# A minibinder against a bacterial DUF5615 domain-containing protein

Target sequence: MLPLLIDENLNHQILRGLRLRLPALDYIVAQNATLRGAADETVLEWAAEHGRILVTHDVNTVPRHAYDRVRADQPMPGVVLVPGNLGVGLAISELATLIECSTTAECVNQVFYLPI

Starting binder: QNYHMAVTENDGGVFISINSKEATEEVAKEILKDVKEILKDKVSEEKLKKVEEELKKALEEMIKKGRIRVNIYQEPGKPEVIHYLGGKVVKIN

This is the structural model for those sequences.
């Protein structure tokens, strides 16, 4: 089960549906980790420190910060980009498949843009 | 056409994400054409040739595996990054 960090602004319907589909989901919500309102760099640093894969809607800003870490050979456990216009059902399906079919090692340095 | 390309831009950088379950030479040629068009005004001609060479190598490898998944990130003043299926990251200085 991939260890996730759920970005503050991820659509609650996606997380709810994901929890129902995967009862053993391993996740932390950013606002519960004192990351409320934190910049993308800070969120990514926290995710790296705790070995978690970031799930976010911030498709226009997070890729730069993720690849800054990759270029600098800094830890980057992975990012999953969920476009805001992706349907909730498809987003749940895509996330569940990624979580069930991937290892943490396979996600290192990866930026996934859904759907995959 | 059985591939999906997403392009996002911020602060002068361009993120290109490509996914295709069809991994043929025909799809790869279309991907190369589309990436060239996006990047032609973003990088020098010399850099564009280097990016094309590395992307072609990556696509040939992905065709053998039967799936195309590749990201390209371009930002002025920094090495371009090509990141593709199998976890390979290529930095182009």
């Amino acid at each position: 089960m991939l260890p996730l960090l759920i970005d503050e602004n991820l659509n609650h319907q996606i997380l709810r549906g994901l929890r129902l589909r995967l009862p053993a989901l391993d996740y932390i919500v950013a606002q519960n980790a004192t990351l409320r309102g934190a910049a993308d760099e800070t969120v990514l640093e926290w995710a790296a420190e705790h070995g978690r894969i970031l799930v976010t809607h911030d498709v226009n800003t997070v890729p730069r910060h993720a690849y800054d870490r990759v270029r600098a050979d800094q830890p980057m456990p992975g990012v999953v980009l969920v476009p805001g216009n992706l349907g909730v059902g498809l987003a749940i399906s895509e996330l569940a498949t990624l979580i069930e079919c991937s290892t943490t090692a396979e996600c290192v340095n990866q930026v996934f843009y859904l759907p995959i | 056409q059985n591939y999906h390309m997403a392009v996002t831009e911020n602060d002068g950088g361009v993120f290109i994400s490509i996914n295709s379950k069809e991994a043929t030479e025909e799809v790869a040629k279309e991907i190369l054409k589309d990436v060239k068009e996006i990047l032609k005004d973003k990088v020098s001609e010399e850099k564009l040739k280097k990016v094309e060479e590395e992307l072609k190598k990556a696509l040939e490898e992905m065709i053998k595996k039967g799936r195309i998944r590749v990201n390209i990130y371009q930002e002025p003043g920094k090495p371009e990054v090509i990141h593709y299926l199998g976890g390979k990251v290529v930095k182009i200085n």

All structures and outcomes here are unverified computational predictions.

## Trial 1: p.Asn19Glu and p.His83Asn

Binder Asn19 lay against target Ile116, while His83 hydrogen-bonded to target Gln110 and the Asn109 backbone. The pair ranked better and became the current lead. Glu19 stayed against Ile116, and Asn83 kept the backbone bond while packing and hydrogen-bonding with target Tyr67. A compact amide may have suited this spot, though neither swap was tested alone.

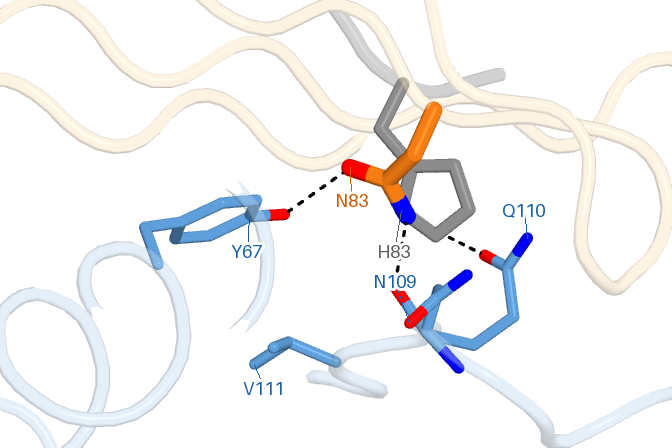
The p.His83Asn swap (old side chain gray, new orange) beside target Tyr67, Asn109 and Gln110 (blue). The close-ups each come from a single predicted structure, whose polar contacts are dashed; only those that persist from model to model count as bonds in the text.

## Trial 2: p.Tyr73Asp and p.Asn83Gln

Binder Tyr73 covered target Pro63, Arg64, Tyr67 and Arg71, and Asn83 bonded to Tyr67 and Asn109. This variant ranked far worse, with no reliable binding mode. Aspartate probably could not replace the ring's broad surface, and glutamine may have overshot its partners.

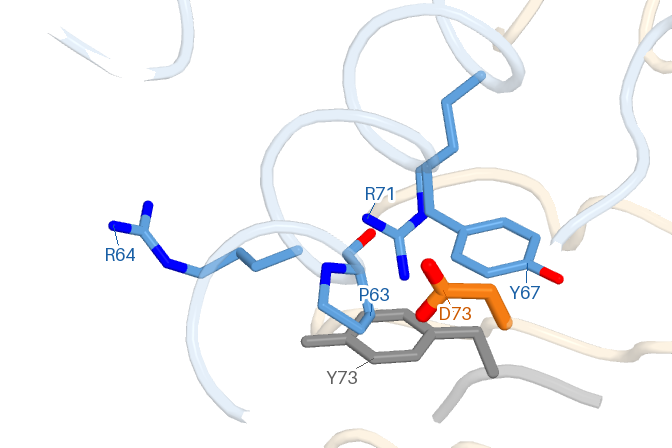
The p.Tyr73Asp swap, overlaid on the earlier pose, with target Pro63, Arg64, Tyr67 and Arg71.

## Trial 3: p.His4Arg and p.Arg69Ile

Binder His4 grazed target Pro115, while Arg69 rested on target Phe112 and bonded to the Val111 backbone. Together the swaps were predicted to be helpful, and both joined the current lead. Arg4 packed on Pro115 and Ile69 on Ile116, and binder Arg67 and Lys88 picked up hydrogen bonds. Better coverage of the target's nonpolar tail plausibly outweighed bonds lost elsewhere.

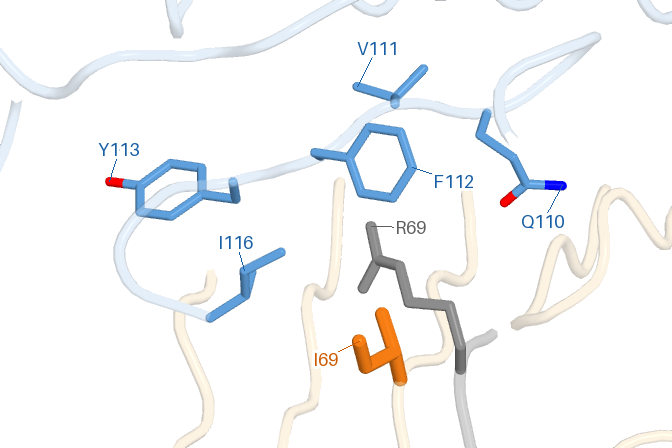
The p.Arg69Ile swap near target Val111, Phe112 and Ile116.

## Trial 4: p.Glu75His and p.Lys88Thr

Binder Glu75 leaned on target Arg64 and formed a salt bridge with Arg71, despite nearby Asp68. The Lys88 backbone bonded to target Gln110. By the score, the result was far inferior. His75 only brushed Arg64, and Thr88 made no lasting contact. Losing an acid between arginines was a likely cost, as was the missing backbone bond.

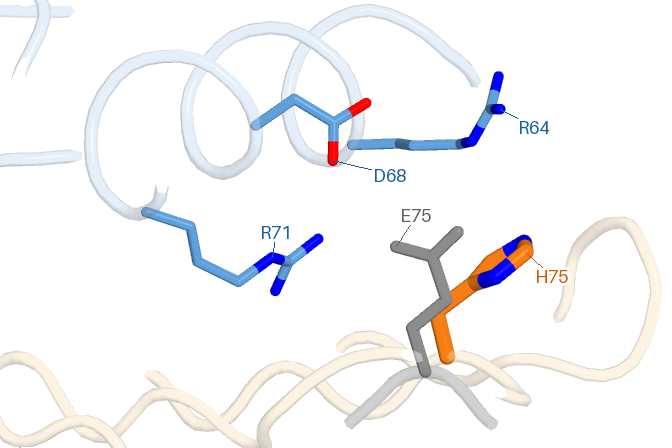
The p.Glu75His swap among target Arg64, Asp68 and Arg71.

## Trial 5: p.Pro79Ala and p.Lys88Asn

Binder Pro79 and Lys88 bonded through their backbones to target Arg71 and Gln110, respectively. These swaps were predicted to be harmless but were not kept. Both bonds survived, suggesting that neither original side chain was essential so long as the backbone stayed in place.

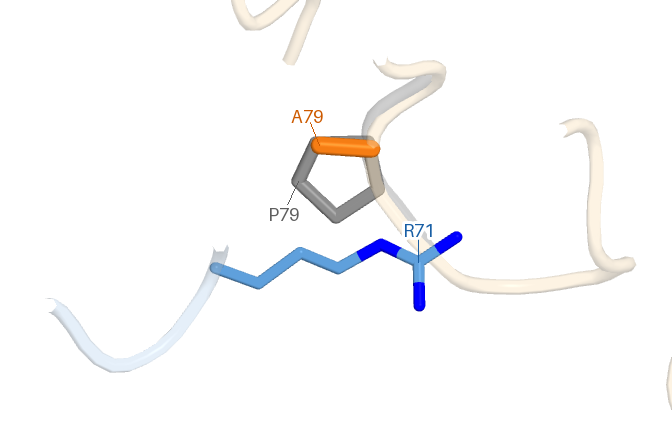
The p.Pro79Ala swap beside target Arg71.

## Trial 6: p.Ala6Leu and p.Tyr84Glu

Binder Ala6 sat against target Tyr113, and Tyr84 skimmed target Gln110. The design ranked far worse and could not be placed with confidence. Leucine may have crowded a space sized for a methyl group, or glutamate may have unsettled its own strand.

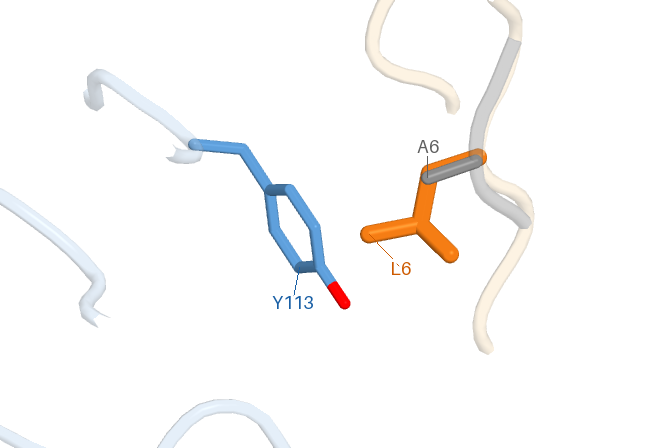
The p.Ala6Leu swap, overlaid on the earlier pose, against target Tyr113.

## Trial 7: p.Asn83Ser and p.Tyr84Asp

In the current lead, binder Asn83 hydrogen-bonded to target Tyr67 and Gln110, with Tyr84 just reaching Gln110. The combination was predicted to be very harmful. The binder shifted, leaving Ser83 without a stable partner and Asp84 faintly touching target Gly87. Serine was perhaps too short, and aspartate is generally a poor strand former.

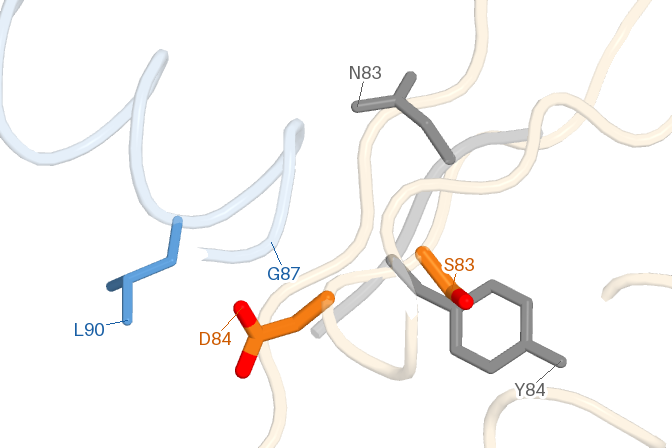
The p.Asn83Ser and p.Tyr84Asp swaps, with the old binder overlaid on the new pose, near target Gly87 and Leu90.

## Trial 8: p.Asn10Asp and p.Lys78Tyr

Binder Asn10 packed against target Asn60, while Lys78 formed a salt bridge with target Asp68 and lay along the like-charged Arg71. The variant was far inferior by the score, and its docking was uncertain. Tyrosine lacked the charge to pair with Asp68, a plausible cause, though the new acid at position 10 could have contributed.

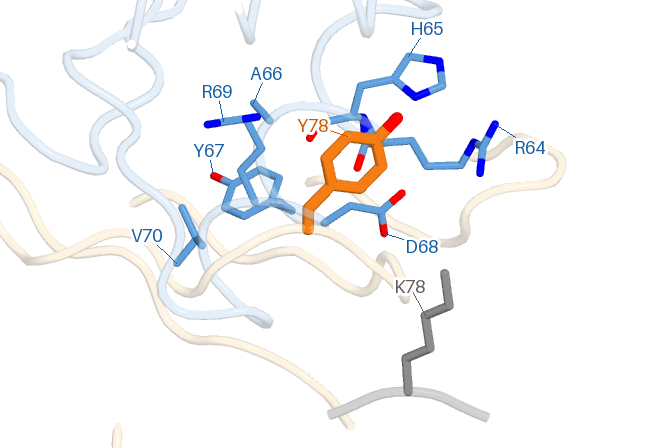
The p.Lys78Tyr swap, overlaid on the earlier pose, beside target Arg64 through Val70.

## Trial 9: p.Thr8Val and p.Lys21Thr

Binder Thr8 lightly touched target Val59, Asn60 and Tyr113, and Lys21 grazed Ile116. The ranking was essentially unchanged, so the current lead stood. Val8 packed on Asn60 and Tyr113, but Thr21 made no consistent contact, and binder Phe15 and Tyr73 lost some packing. Gains and losses may have cancelled.

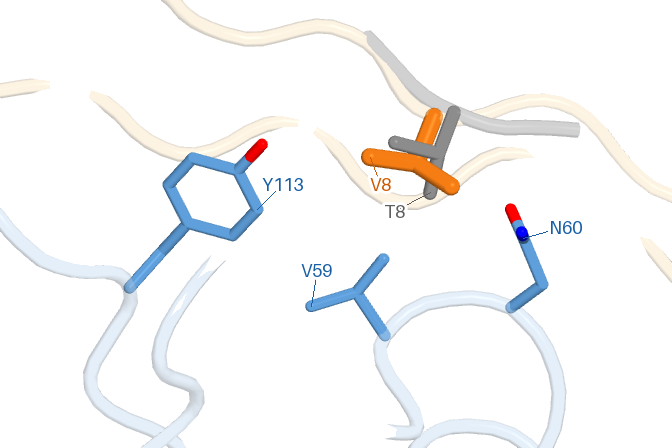
The p.Thr8Val swap with target Val59, Asn60 and Tyr113.

## Trial 10: p.Glu9Ile and p.Lys78Leu

Binder Glu9 made glancing contact with target Asn60, and Lys78 paired with target Asp68. The prediction was that these swaps were very harmful, and no dependable pose emerged. Leucine could mimic lysine's hydrocarbon stem but not its charged tip, again implicating the salt bridge without isolating it.

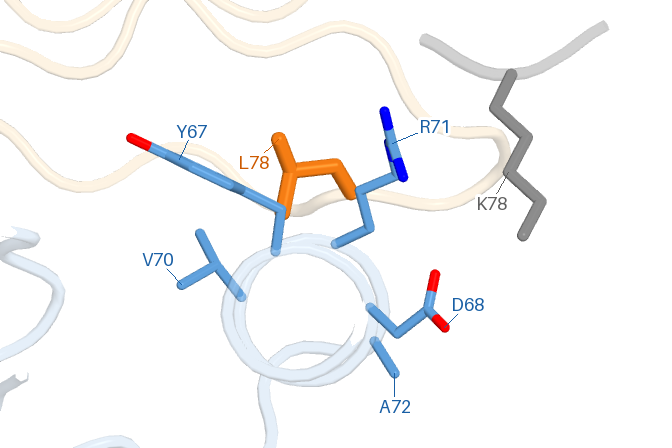
The p.Lys78Leu swap, overlaid on the earlier pose, near target Asp68 and Arg71.

## Trial 11: p.Gly12Ala and p.Tyr73Lys

Binder Gly12, in a loop, brushed target Arg64, while Tyr73 rested on Arg64, Tyr67 and Arg71. This pair ranked far worse and left the binder's position unresolved. Lysine would have traded a flat ring for a positive charge among arginines, and alanine may have strained the turn.

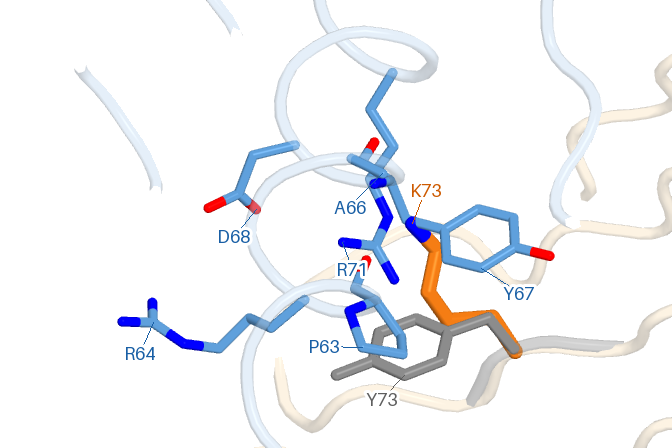
The p.Tyr73Lys swap, overlaid on the earlier pose, among target Arg64, Tyr67 and Arg71.

## Trial 12: p.Gly87Trp and p.Lys91Ser

Binder Gly87 lay loosely by target Ala105, Glu106, Val108 and Gln110. Lys91 bonded to the target Val70 backbone and formed a salt bridge with Asp73. The result was inferior by the score. Trp87 merely grazed Gln110, and Ser91 only Arg71. New hydrogen bonds elsewhere apparently did not repay the loss of lysine's interactions and of the binder Lys88 backbone bond.

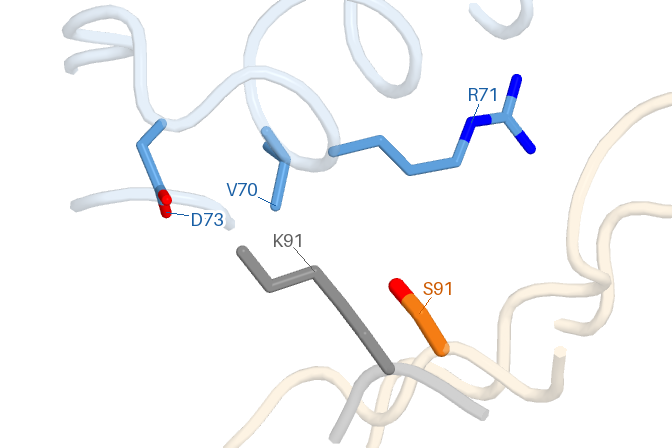
The p.Lys91Ser swap near target Val70, Arg71 and Asp73.

## Trial 13: p.Phe15Ile and p.Gly87Ile

Binder Phe15 nestled among target Pro63, Tyr67, Leu81, Val111 and Tyr113, while Gly87 sat loosely near Gln110. The design ranked far worse, with no trustworthy complex. Although hydrophobic, isoleucine probably lacked the reach and flat face to fill that patch. Its effect at position 87 could not be separated.

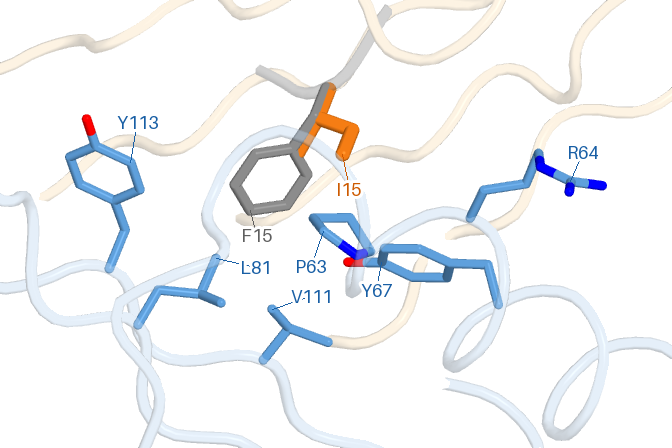
The p.Phe15Ile swap, overlaid on the earlier pose, among target Tyr67, Leu81, Val111 and Tyr113.

## Trial 14: p.Gly12Trp and p.Tyr73Gln

Binder Gly12 skirted target Arg64, and Tyr73 spanned Arg64, Tyr67 and Arg71. Changing both was predicted to be very harmful, and the binder found no convincing placement. Neutral glutamine had now fared like aspartate and lysine, suggesting that the ring mattered more than charge, although each came with another swap.

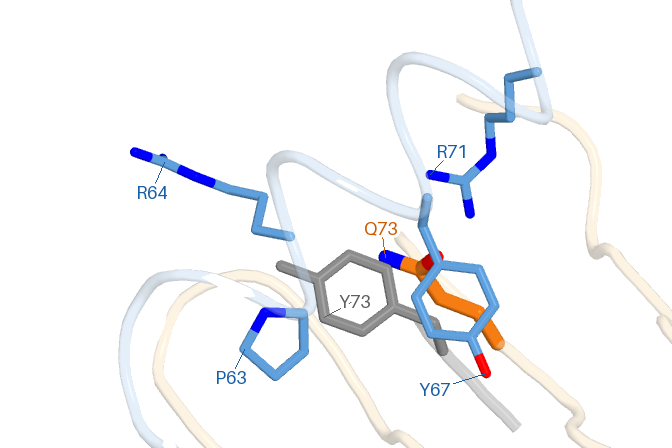
The p.Tyr73Gln swap with target Pro63, Arg64, Tyr67 and Arg71.

## Trial 15: p.Thr8Ile and p.Asn10Ser

Binder Thr8 was in slight contact with target Val59, Asn60 and Tyr113, and Asn10 lay against Asn60. Superior by the score, this variant became the current lead. Ile8 packed on both Val59 and Tyr113, while Ser10 scarcely reached Asn60. Isoleucine's extra carbon may have bridged a gap that valine could not, but serine's share remained unknown.

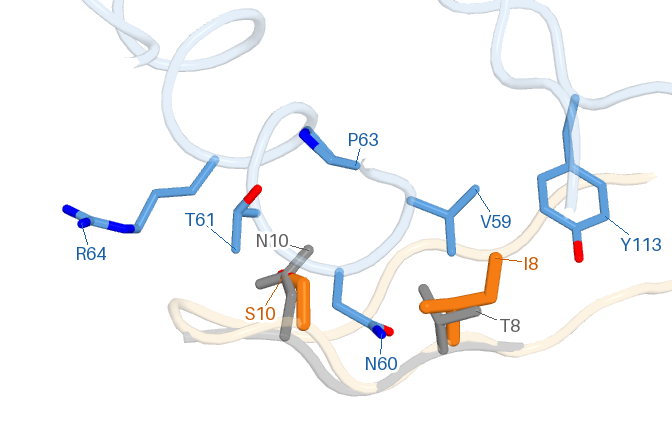
The p.Thr8Ile and p.Asn10Ser swaps near target Val59, Asn60 and Tyr113.

## Trial 16: p.Lys78Leu and p.Lys91Ile

Binder Lys78 and Lys91 both lay against target Arg71 and paired with Asp68 and Asp73, respectively. The variant ranked far worse, and no pose was credible. Nonpolar side chains would have left both target acids without their partners, the likeliest explanation.

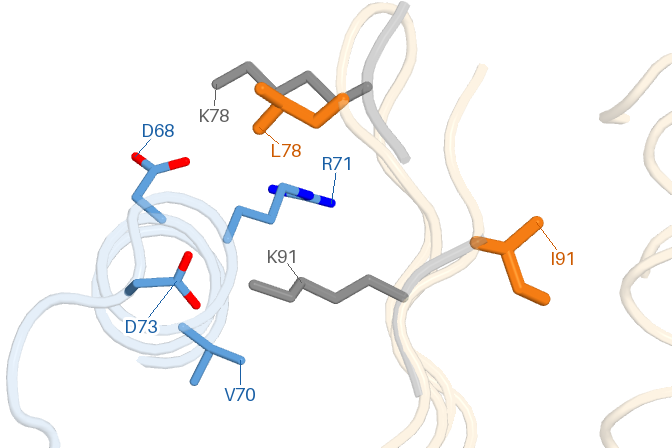
The p.Lys78Leu and p.Lys91Ile swaps, overlaid on the earlier pose, near target Asp68, Arg71 and Asp73.

## Trial 17: p.Ile69Arg and p.Asn83Asp

Binder Ile69 now only grazed target Ile116, while Asn83 packed and hydrogen-bonded with Tyr67 and Gln110. By the score the pair was far inferior, and the binding mode was in doubt. Earlier designs had tolerated Arg69, so suspicion fell on Asp83, which would have placed a charge in the interface and could not donate a side-chain hydrogen bond.

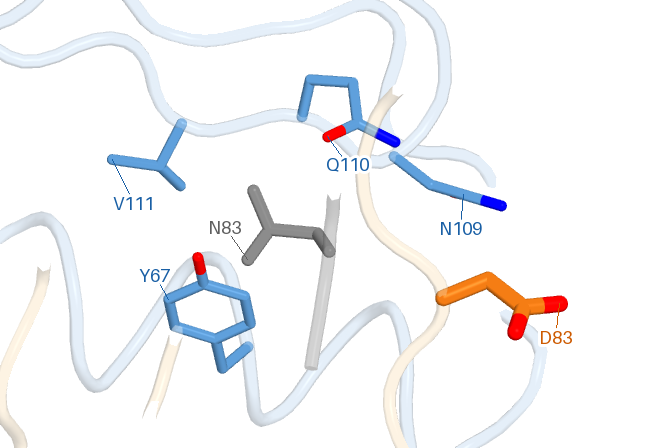
The p.Asn83Asp swap near target Tyr67, Asn109 and Gln110.

## Trial 18: p.Phe15His and p.Pro79Leu

Binder Phe15 contacted target Tyr67, Leu81, Val111 and Tyr113, and the Pro79 backbone bonded to Arg71. The swaps were predicted to be very harmful, yielding no reliable complex. Histidine's smaller, polar ring probably suited the hydrophobic patch poorly. Position 79 had accepted alanine, though bulkier leucine might have added to the damage.

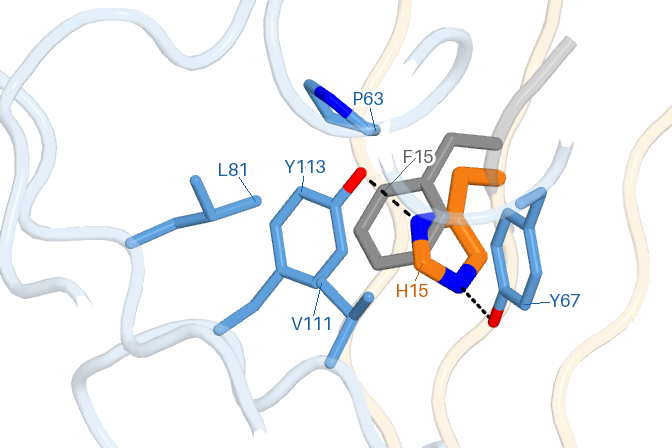
The p.Phe15His swap among target Tyr67, Leu81, Val111 and Tyr113.

## What the predictions favor

The best design came from trial 15 and ranked far better than the start, with a confidently modelled interface. It carried p.His4Arg, p.Thr8Ile, p.Asn10Ser, p.Asn19Glu, p.Arg69Ile and p.His83Asn.

Final binder: QNYRMAVIESDGGVFISIESKEATEEVAKEILKDVKEILKDKVSEEKLKKVEEELKKALEEMIKKGRIIVNIYQEPGKPEVINYLGGKVVKIN

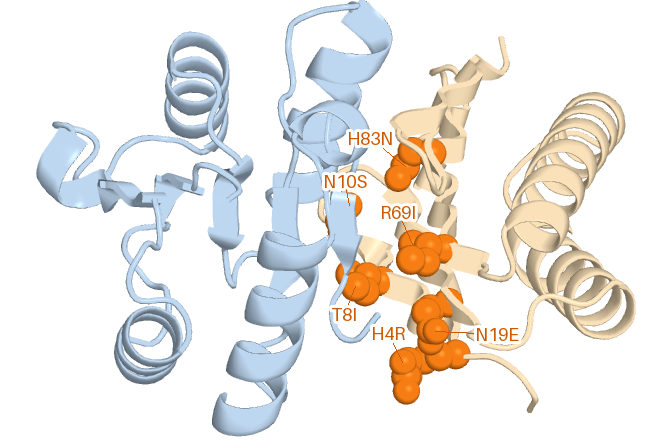
The final complex, with the target pale blue, the binder pale orange and the changed side chains as orange spheres.

Because swaps came in pairs, preferences at single positions remain inferences. The predictions favor an aromatic center, with binder Phe15 on target Tyr67, Leu81, Val111 and Tyr113, and binder Tyr73 across target Pro63, Arg64 and Tyr67. Beside target Tyr113, they favor a small Ala6 and a larger, nonpolar Ile8. Binder Arg4, Glu19 and Arg67 engaged the target's tail at Pro115 and Ile116, while Asn83 supplied a compact, neutral amide between target Tyr67 and Gln110.

At the rim, the predictions favor matched charges: binder Glu75 with target Arg71, Lys78 with Asp68, and Lys91 with Asp73. They argue against replacing either central ring, removing those charges, enlarging binder Ala6, Gly12 or Gly87, or putting acids at binder positions 83 and 84.